# Mutating an antibody Fv against 8-oxo-dGTP diphosphatase

An arginine with acidic neighbours was the most distinctive residue of the binding site on 8-oxo-dGTP diphosphatase from Hyphomicrobiales. The rest of the site mixed charged groups with hydrophobic and aromatic side chains, mostly on loops. All structures and outcomes described here were computed with a structural model, so they are plausible predictions that no measurement has checked.

Target sequence: MCIKSPLLLVVACALLDQNNRVLLTERPEGKSLAGLWEFPGGKVEQGETPEISLIRELEEELGVYVQVNNLHPLTFASHSYATFHLLMPLYLCDHYEGVAQGREGQNLEWVFINDLDKYSMPDADKPLVQVLKNHLL

Starting Fv: VH: QVQLVQSGAEVKKPGASVKVSCKGSGYTSTNYDIHWVRQAPGQRLEWIGEILTDNRKTKYNQKFKGRVTLTVDISASTAYMELSSLRSEDTAVYYCARGEDYVDVAIWGQGTLVTVSS VL: DVVMTQSPLSLPVTPGEPASISCRSSQSFDDSFDDNSLNWYLQKPGQSPQLLIYGVSNRASGVPDRFSGSGSGTDFTLKISRVEAEDVGVYYCMQSLKGPVTFGQGTKVEIK

Here is the predicted structure of the unmutated complex.
């Protein structure tokens, strides 16, 4: 039996600081795969462009304010789960306002690019690490 | 195909323990949750707890605190639920279910009937 | 614990007619992050539950497009646009917004 999987579109961001670190957030208690680390982002809602969705999610989750022109497409994850297929564009952003805070109870860590492999991540996020390393190192 | 296959039905006396297994197949991911849910005859579904396979972190429904233990054997792709100090009210079908990213409680096992009678 | 309340609890339908099931939460789902925590399941007679809708409105793989979910805040709805004989069973909503995970009472859909 071969059943087509519905597509779920989720946007994510590699927020960079001036020290070549990227921000990861730890999934809080109450979420699927709680305790795993991920790039901040969220689902694209009906009527939103991917960029508008990401700007909204960064403000909601972190209190970080980004303009569309500061979001630079880098790559995407394309990952099959049992009940759906995930398409997750990853944007780079090194220019933003505000200081990141875990506004939804998540823990935050600024992680050097070379140390990303030390963090347990959802399967879809793992390939993004290698692309980031290739791009930034 | 992702599948969860549970161990067979059990009959127990009050005060005993039961350990139900849940063997997974058909997936390549190592980071997933296994949830346990039961359904007593004619009753709604009741969540027992979950275990994350990556670090074996558990969460339990407080109703079962002290009586339930969730474990996982990664090399065998098998999760276990042990429920102790059984009572007749624990008679139910016990399900394991796999959580995925963005979808809690996604794929269900076939269920295991546990009957507790004197 | 978050209480999920379904209505109706019994829903006899004629094949080809629409059906609608309501699920109300004792806690509000206030932002898009919370919406990931509301799912619908069908338990057909003699079977384990199967996922129909995740995240309020997203159909799982293999679920026909006659099923749709909607809602926000405390009120959520599952609709079947044209009920078929294979749709009989008990429908449950589920929340994972706050621990413990809880389910509604179930809505039994049957052909009349």
């Amino acid at each position: 039996m071969c059943i087509k999987s519905p597509l779920l579109l989720v946007v994510a961001c590699a927020l960079l600081d001036q020290n070549n670190r990227v921000l990861l957030t730890e999934r809080p208690e109450g979420k699927s795969l709680a305790g795993l680390w991920e790039f901040p982002g969220g689902k694209v809602e009906q009527g939103e462009t991917p960029e508008i969705s990401l700007i909204r999610e960064l403000e909601e989750e972190l209190g970080v304010y980004v303009q569309v022109n500061n979001l630079h497409p880098l790559t995407f994850a394309s990952h099959s789960y049992a009940t759906f297929h995930l398409l997750m564009p990853l944007y780079l952003c090194d220019h933003y306002e505000g200081v990141a805070q875990g506004r939804e109870g998540q823990n935050l860590e600024w992680v050097f690019i070379n140390d990303l492999d030390k963090y347990s991540m959802p399967d879809a996020d793992k390939p993004l690490v290698q692309v980031l390393k290739n791009h930034l190192l | 195909q992702v599948q969860l296959v549970q161990s067979g039905a059990e009959v127990k006396k009050p005060g005993a323990s039961v350990k139900v297994s849940c063997k997974g197949s058909g997936y390549t991911s190592t980071n997933y949750d296994i949830h346990w849910v039961r359904q007593a005859p004619g009753q709604r579904l009741e969540w027992i707890g979950e275990i994350l396979t990556d670090n074996r972190k558990t969460k339990y429904n407080q109703k079962f605190k002290g009586r339930v233990t969730l474990t996982v054997d990664i090399s065998a792709s098998t999760a276990y639920m042990e429920l102790s100090s059984l009572r007749s009210e624990d008679t139910a079908v016990y399900y394991c279910a796999r959580g995925e990213d963005y979808v809690d409680v996604a794929i269900w096992g076939q269920g295991t009937l546990v009957t507790v009678s004197s | 614990d978050v209480v999920m309340t379904q209505s109706p609890l019994s829903l006899p339908v004629t094949p080809g007619e629409p059906a609608s099931i309501s699920c109300r939460s004792s806690q509000s789902f206030d932002d898009s992050f919370d919406d990931n925590s509301l799912n619908w399941y069908l338990q057909k007679p003699g079977q384990s539950p199967q996922l129909l809708i995740y995240g309020v409105s997203n159909r799982a793989s293999g679920v026909p497009d006659r099923f749709s979910g909607s809602g926000s805040g405390t009120d959520f709805t599952l609709k079947i646009s044209r009920v078929e004989a294979e749709d009989v069973g008990v429908y449950y909503c589920m929340q994972s917004l706050k621990g413990p995970v809880t389910f509604g009472q179930g809505t039994k859909v049957e052909i009349k």

Residues are numbered sequentially along each chain, without an antibody numbering scheme. At the start, CDR-H3 paired heavy-chain D101 with that arginine, target R27, and placed heavy-chain Y102 among target L8, V10, F84 and L86. Each step was made on, and compared with, the best design so far, called the baseline.

Step 1. Heavy-chain E100->R with light-chain R59->I decreased predicted affinity. The glutamate had rested against target Y81 and A82 and hydrogen-bonded to the A82 backbone, whereas light-chain R59 had only grazed target P6. The variant could not be placed reliably, so its contacts were unknown. Reversing the charge of a well-engaged residue was a plausible cause, though the mutations were not separated.

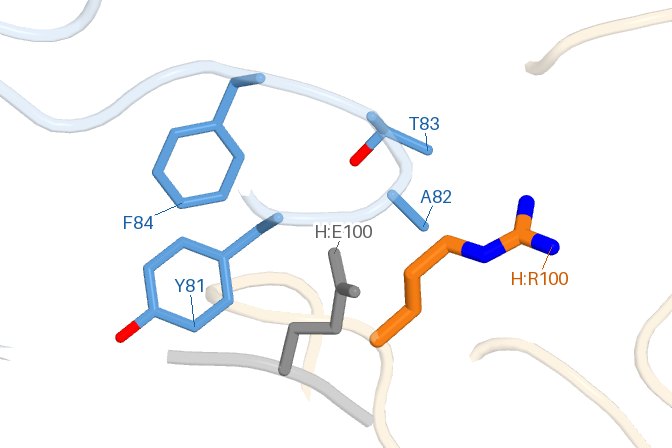
Heavy-chain E100->R, with the old side chain in gray, the new one in orange and target Y81, A82, T83 and F84 in blue. Throughout, dashed lines are the polar contacts of just the one model drawn; some don't hold up in repeat predictions, and the text doesn't count them.

Step 2. With light-chain A60->Y, predicted affinity fell. This CDR-L2 alanine had lain just within reach of target P6 and T83. A tyrosine may have been too bulky there, but no dependable structure emerged to show it.

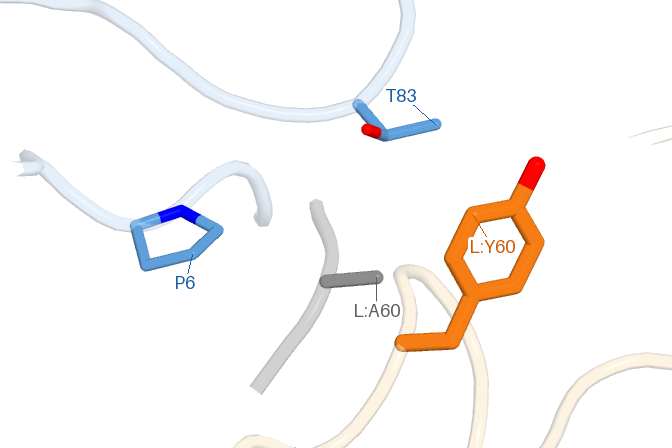
Light-chain A60->Y beside target P6 and T83.

Step 3. Heavy-chain S29->R and light-chain N36->F left predicted affinity about level. The arginine gave up the serine's hydrogen bond to target D123, and the phenylalanine exchanged a hydrogen bond to target K43 for packing against L8 and K43. Heavy-chain T30 also met target D123, while CDR-H3 lost backbone bonds to target S32. Gains and losses may have cancelled, and the baseline stayed.

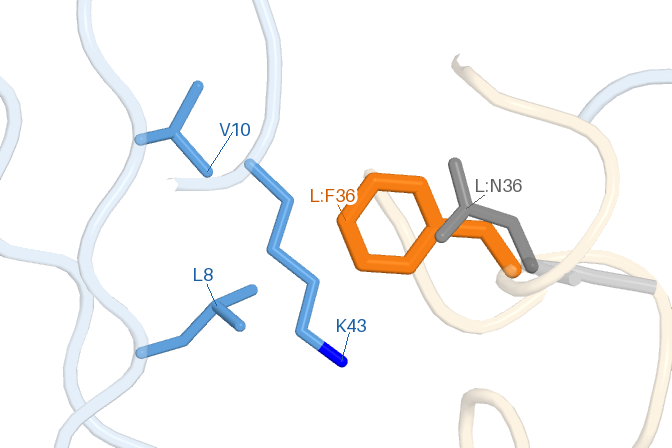
Light-chain N36->F with target L8, V10 and K43.

Step 4. Pairing heavy-chain E100->L with light-chain R59->V made predicted affinity fall. Leucine's side chain cannot hydrogen-bond to the target A82 backbone as glutamate's had. That explanation remained tentative, since the complex was too uncertain to interpret and the light chain had changed too.

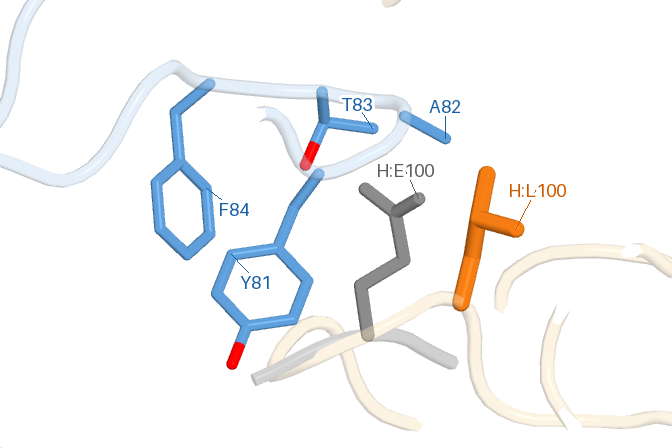
Heavy-chain E100->L by the target loop from Y81 to F84.

Step 5. Heavy-chain N31->D made no clear difference to predicted affinity. The CDR-H1 asparagine had touched target L36 and bonded to the M121 backbone. Aspartate shifted to target P122 and D123, finding another backbone hydrogen bond but approaching a like charge. Heavy-chain D101 also lost its bond to target Y81. The exchange appeared roughly even and was not kept.

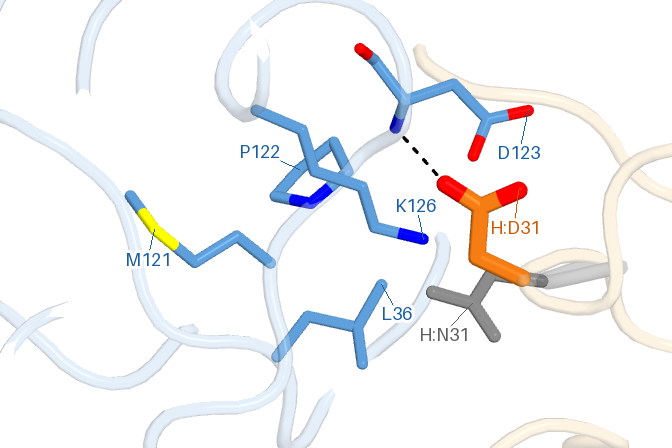
Heavy-chain N31->D among target L36, M121, P122, D123 and K126.

Step 6. With heavy-chain S29->D, predicted affinity rose sharply. The serine had hydrogen-bonded to target D123, whereas aspartate bonded to target H79 and lay against D123. Its CDR-H1 neighbours engaged too: the backbones of heavy-chain T30 and N31 bonded to target D123, and T30 also bonded to target K126. A carboxylate is a good partner for histidine, and this network apparently outweighed both the repulsion from D123 and the hydrogen bonds lost elsewhere. The variant became the baseline.

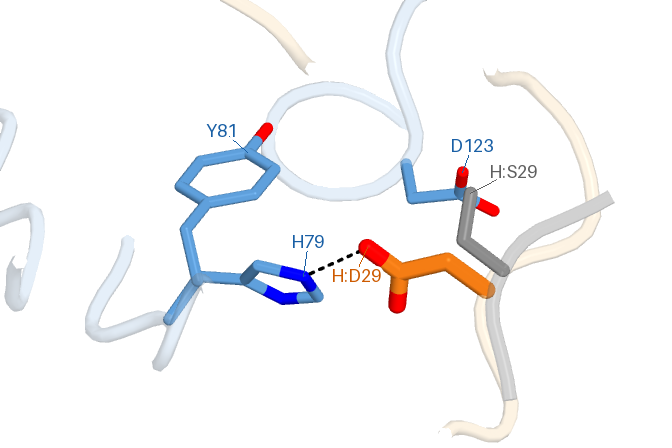
Heavy-chain S29->D with target H79, Y81 and D123.

Step 7. Heavy-chain D33->S together with heavy-chain D101->E increased predicted affinity. Position 33 only brushed target L33 before and after. The longer glutamate at 101 kept the salt bridge to target R27, hydrogen-bonded to Y81 and reached P122, although it sat near acidic target E38 and D125. Light-chain F33 and L97 also gained contact with target G30. The extra reach may have helped, but neither mutation was tested alone. Both were carried forward.

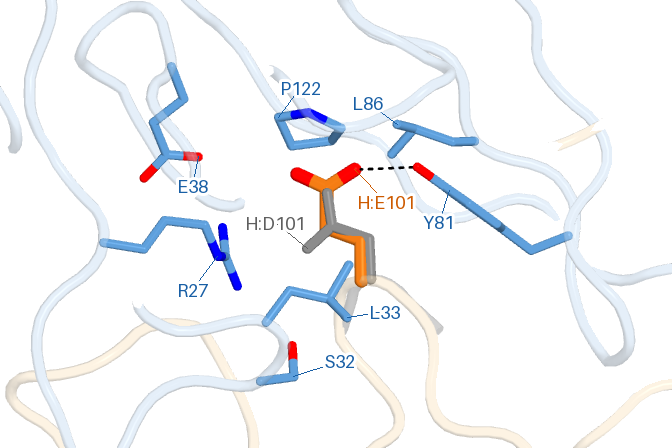
Heavy-chain D101->E amid target R27, E38, Y81 and P122.

Step 8. After heavy-chain E100->L and heavy-chain V103->T, predicted affinity fell steeply. Both original residues had held the same target loop, the glutamate at Y81 and A82 and the valine at F84. No trustworthy arrangement was found for the variant. Removing a hydrogen-bonding group while making a hydrophobic contact more polar could have loosened CDR-H3 from this loop.

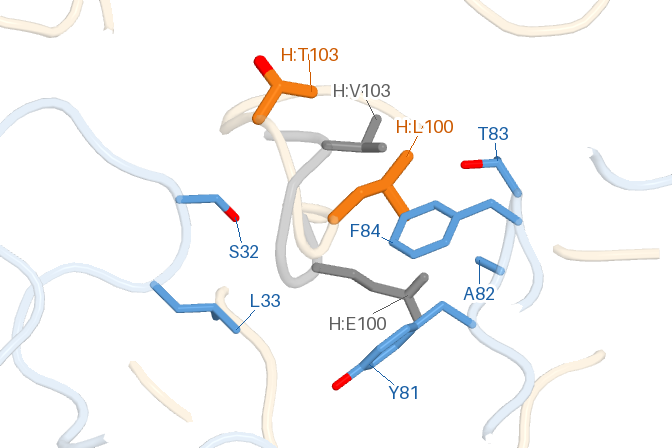
Heavy-chain E100->L and V103->T with target S32, L33 and Y81 to F84.

Step 9. Heavy-chain Y102->D plus light-chain S32->R produced a large decrease in predicted affinity. The tyrosine had nestled among target L8, V10, K43, F84 and L86, of which aspartate reached only F84, though the backbone bond to target S32 survived. Light-chain position 32 had no lasting contact in either form. Putting a small charged group in place of a ring on this mostly hydrophobic patch was therefore the likelier cause.

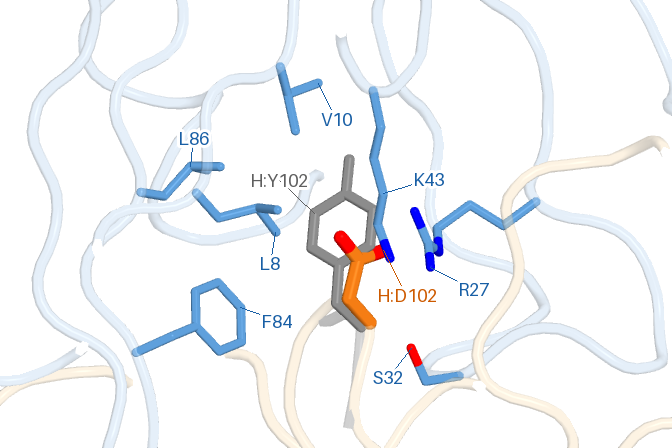
Heavy-chain Y102->D facing target L8, V10, K43, F84 and L86.

Step 10. When heavy-chain Y32->V was combined with light-chain F33->V, predicted affinity fell a long way. The phenylalanine had covered target P28, G30 and K31, and valine held none of them. Heavy-chain position 32 only skimmed target L33 either way, yet nearby D29 and T30 lost their bonds to target H79 and D123, respectively. The tyrosine may have supported the shape of CDR-H1, so either mutation could have been responsible.

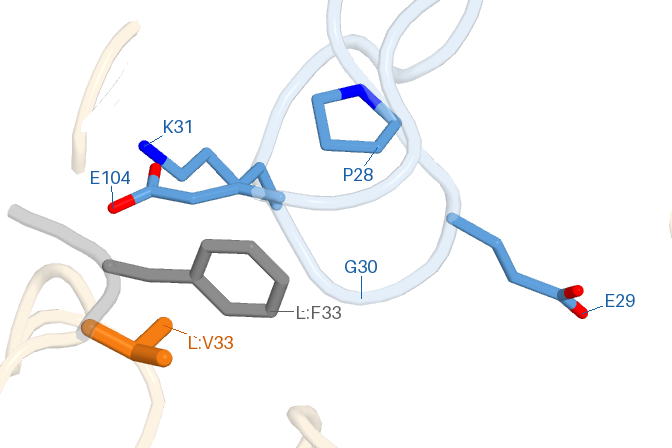
Light-chain F33->V beside target P28 to K31 and E104.

Step 11. Heavy-chain E100->I, made alone, decreased predicted affinity. Isoleucine retained contact with target Y81 and the backbone bond to target S32, but lost both packing and hydrogen bonding at A82. Heavy-chain I107 also left target T83. This suggested that the glutamate's hold on A82 mattered, in keeping with the arginine and leucine variants.

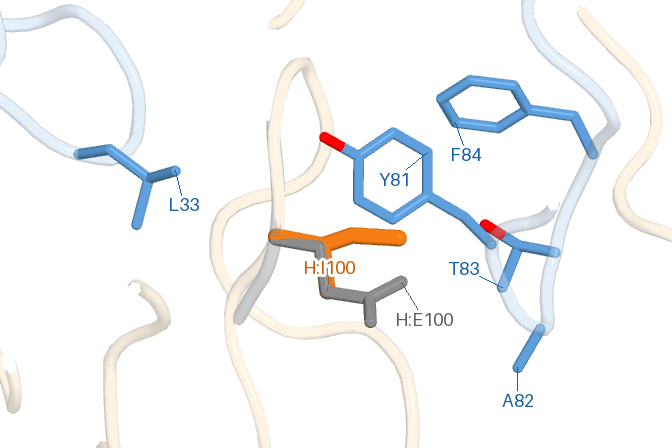
Heavy-chain E100->I with target L33 and Y81 to F84.

Step 12. Following light-chain D34->G, predicted affinity held roughly steady. The CDR-L1 aspartate had been near the like charge of target E57, while glycine made only glancing contact with target K43. Relieving that repulsion seemed to be worth little, and the baseline kept its aspartate.

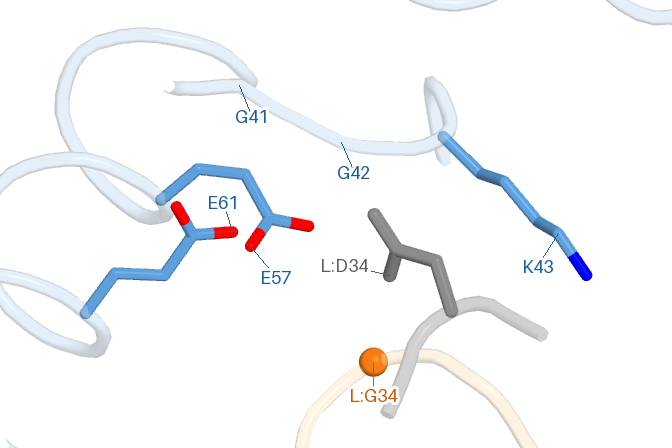
Light-chain D34->G near target K43, E57 and E61.

Step 13. Heavy-chain D29->T with heavy-chain Y102->F greatly decreased predicted affinity. Threonine lost the bond to target H79 and scarcely reached D123. Phenylalanine preserved the tyrosine's contacts except for target K43. Given step 6, losing the aspartate was the more probable cause, although a role for the tyrosine hydroxyl could not be excluded.

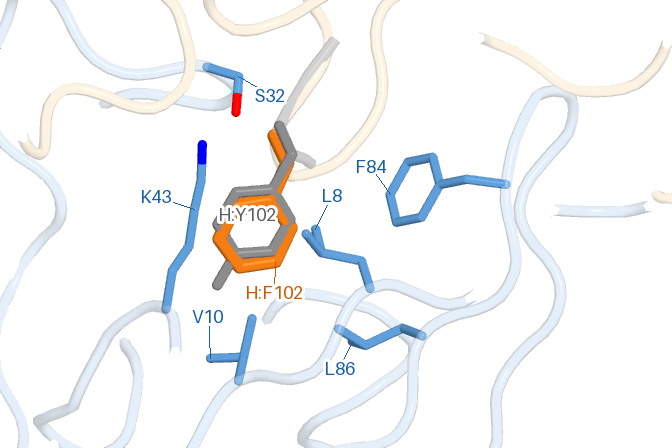
Heavy-chain Y102->F among target L8, V10, K43, F84 and L86.

Step 14. With heavy-chain D54->F, predicted affinity rose. The CDR-H2 aspartate had touched target L36 and hydrogen-bonded to S120, whereas the ring lay against both target L33 and L36. Covering these leucines with a nonpolar surface probably repaid the lost hydrogen bond and other losses, including a salt bridge from heavy-chain K59 to target E29. The mutation joined the baseline.

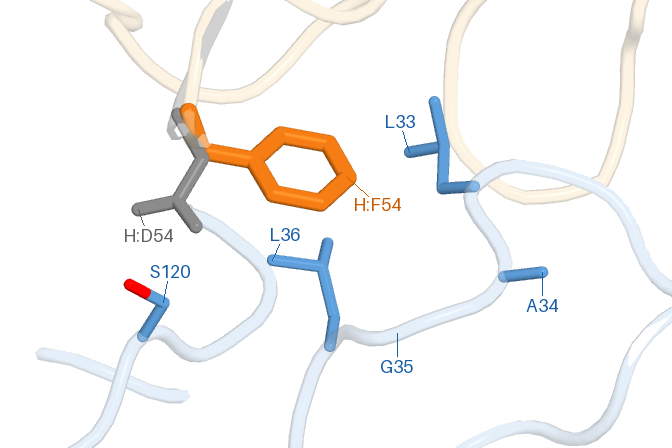
Heavy-chain D54->F by target L33 to L36 and S120.

Step 15. Light-chain F33->S left predicted affinity essentially unchanged. Unlike in step 10, the phenylalanine had no persistent target contact in this baseline, so there was presumably little to lose. Serine merely brushed target K31 and was not retained.

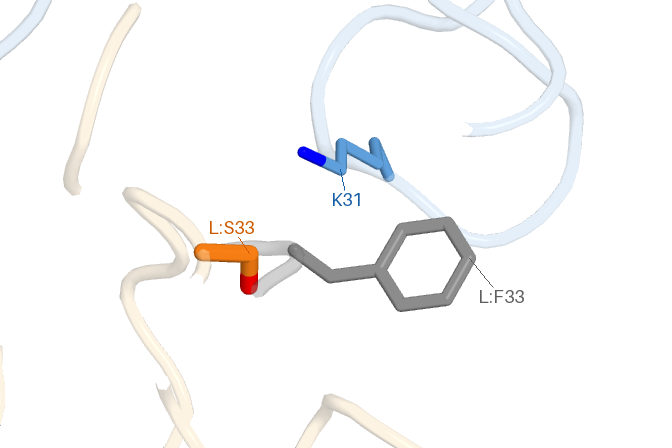
Light-chain F33->S near target K31, with the old binder overlaid on the new pose.

Step 16. Heavy-chain E101->L and light-chain F33->K together increased predicted affinity. Leucine gave up the salt bridge to target R27 and the hydrogen bond to Y81, but packed against R27, Y81 and P122 without bringing a negative charge near target E38 and D125. Light-chain D35 took over as the arginine's salt-bridge partner, and the new lysine paired with target E104. Better charge matching at either site could have explained the gain, and both mutations were kept.

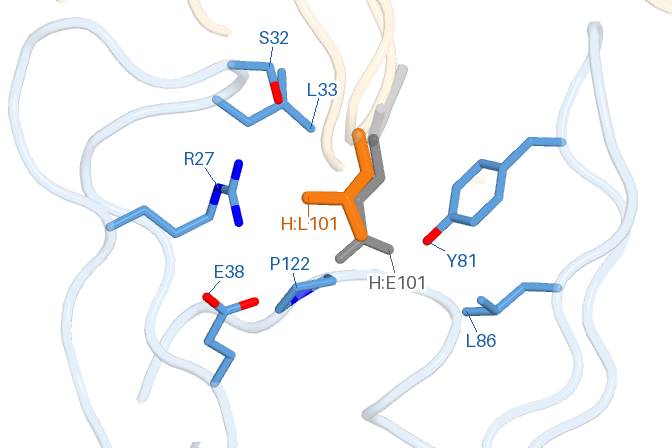
Heavy-chain E101->L amid target R27, E38, Y81 and P122.

The design from step 16 was the best overall, with a confidently modelled interface and predicted affinity far above that of the start. It carried heavy-chain S29->D, D33->S, D54->F and D101->L (by way of glutamate), plus light-chain F33->K.

Final Fv: VH: QVQLVQSGAEVKKPGASVKVSCKGSGYTDTNYSIHWVRQAPGQRLEWIGEILTFNRKTKYNQKFKGRVTLTVDISASTAYMELSSLRSEDTAVYYCARGELYVDVAIWGQGTLVTVSS VL: DVVMTQSPLSLPVTPGEPASISCRSSQSFDDSKDDNSLNWYLQKPGQSPQLLIYGVSNRASGVPDRFSGSGSGTDFTLKISRVEAEDVGVYYCMQSLKGPVTFGQGTKVEIK

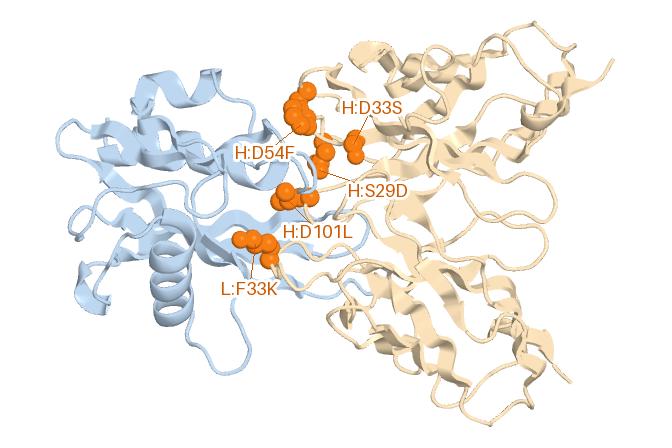
The whole final complex, with the target in pale blue, the binder in pale orange and side chains that differ from the start as orange spheres.

Against this target, the predictions favored an interface carried mainly by the heavy chain. The clearest preferences were aspartate at heavy-chain 29 to bond with target H79, glutamate at heavy-chain 100 to hold the target A82 backbone, and a hydrophobic ring at heavy-chain 54 over target L33 and L36. Paired mutations gave less direct support for an aromatic residue at heavy-chain 102 and a nonpolar one at 103, both against target F84. Around target R27, the favored combination had leucine at heavy-chain 101, light-chain D35 supplying the countercharge, and lysine at light-chain 33 facing target E104.

The predictions argued against hydrophobic or positive replacements at heavy-chain 100 and a bulky ring at light-chain 60. More tentatively, they disfavored an acid at heavy-chain 102, and shrinking the rings at heavy-chain 32 and light-chain 33 together. A nearby like charge was not in itself something to avoid, provided that the residue, like heavy-chain D29, came with enough hydrogen bonding in return.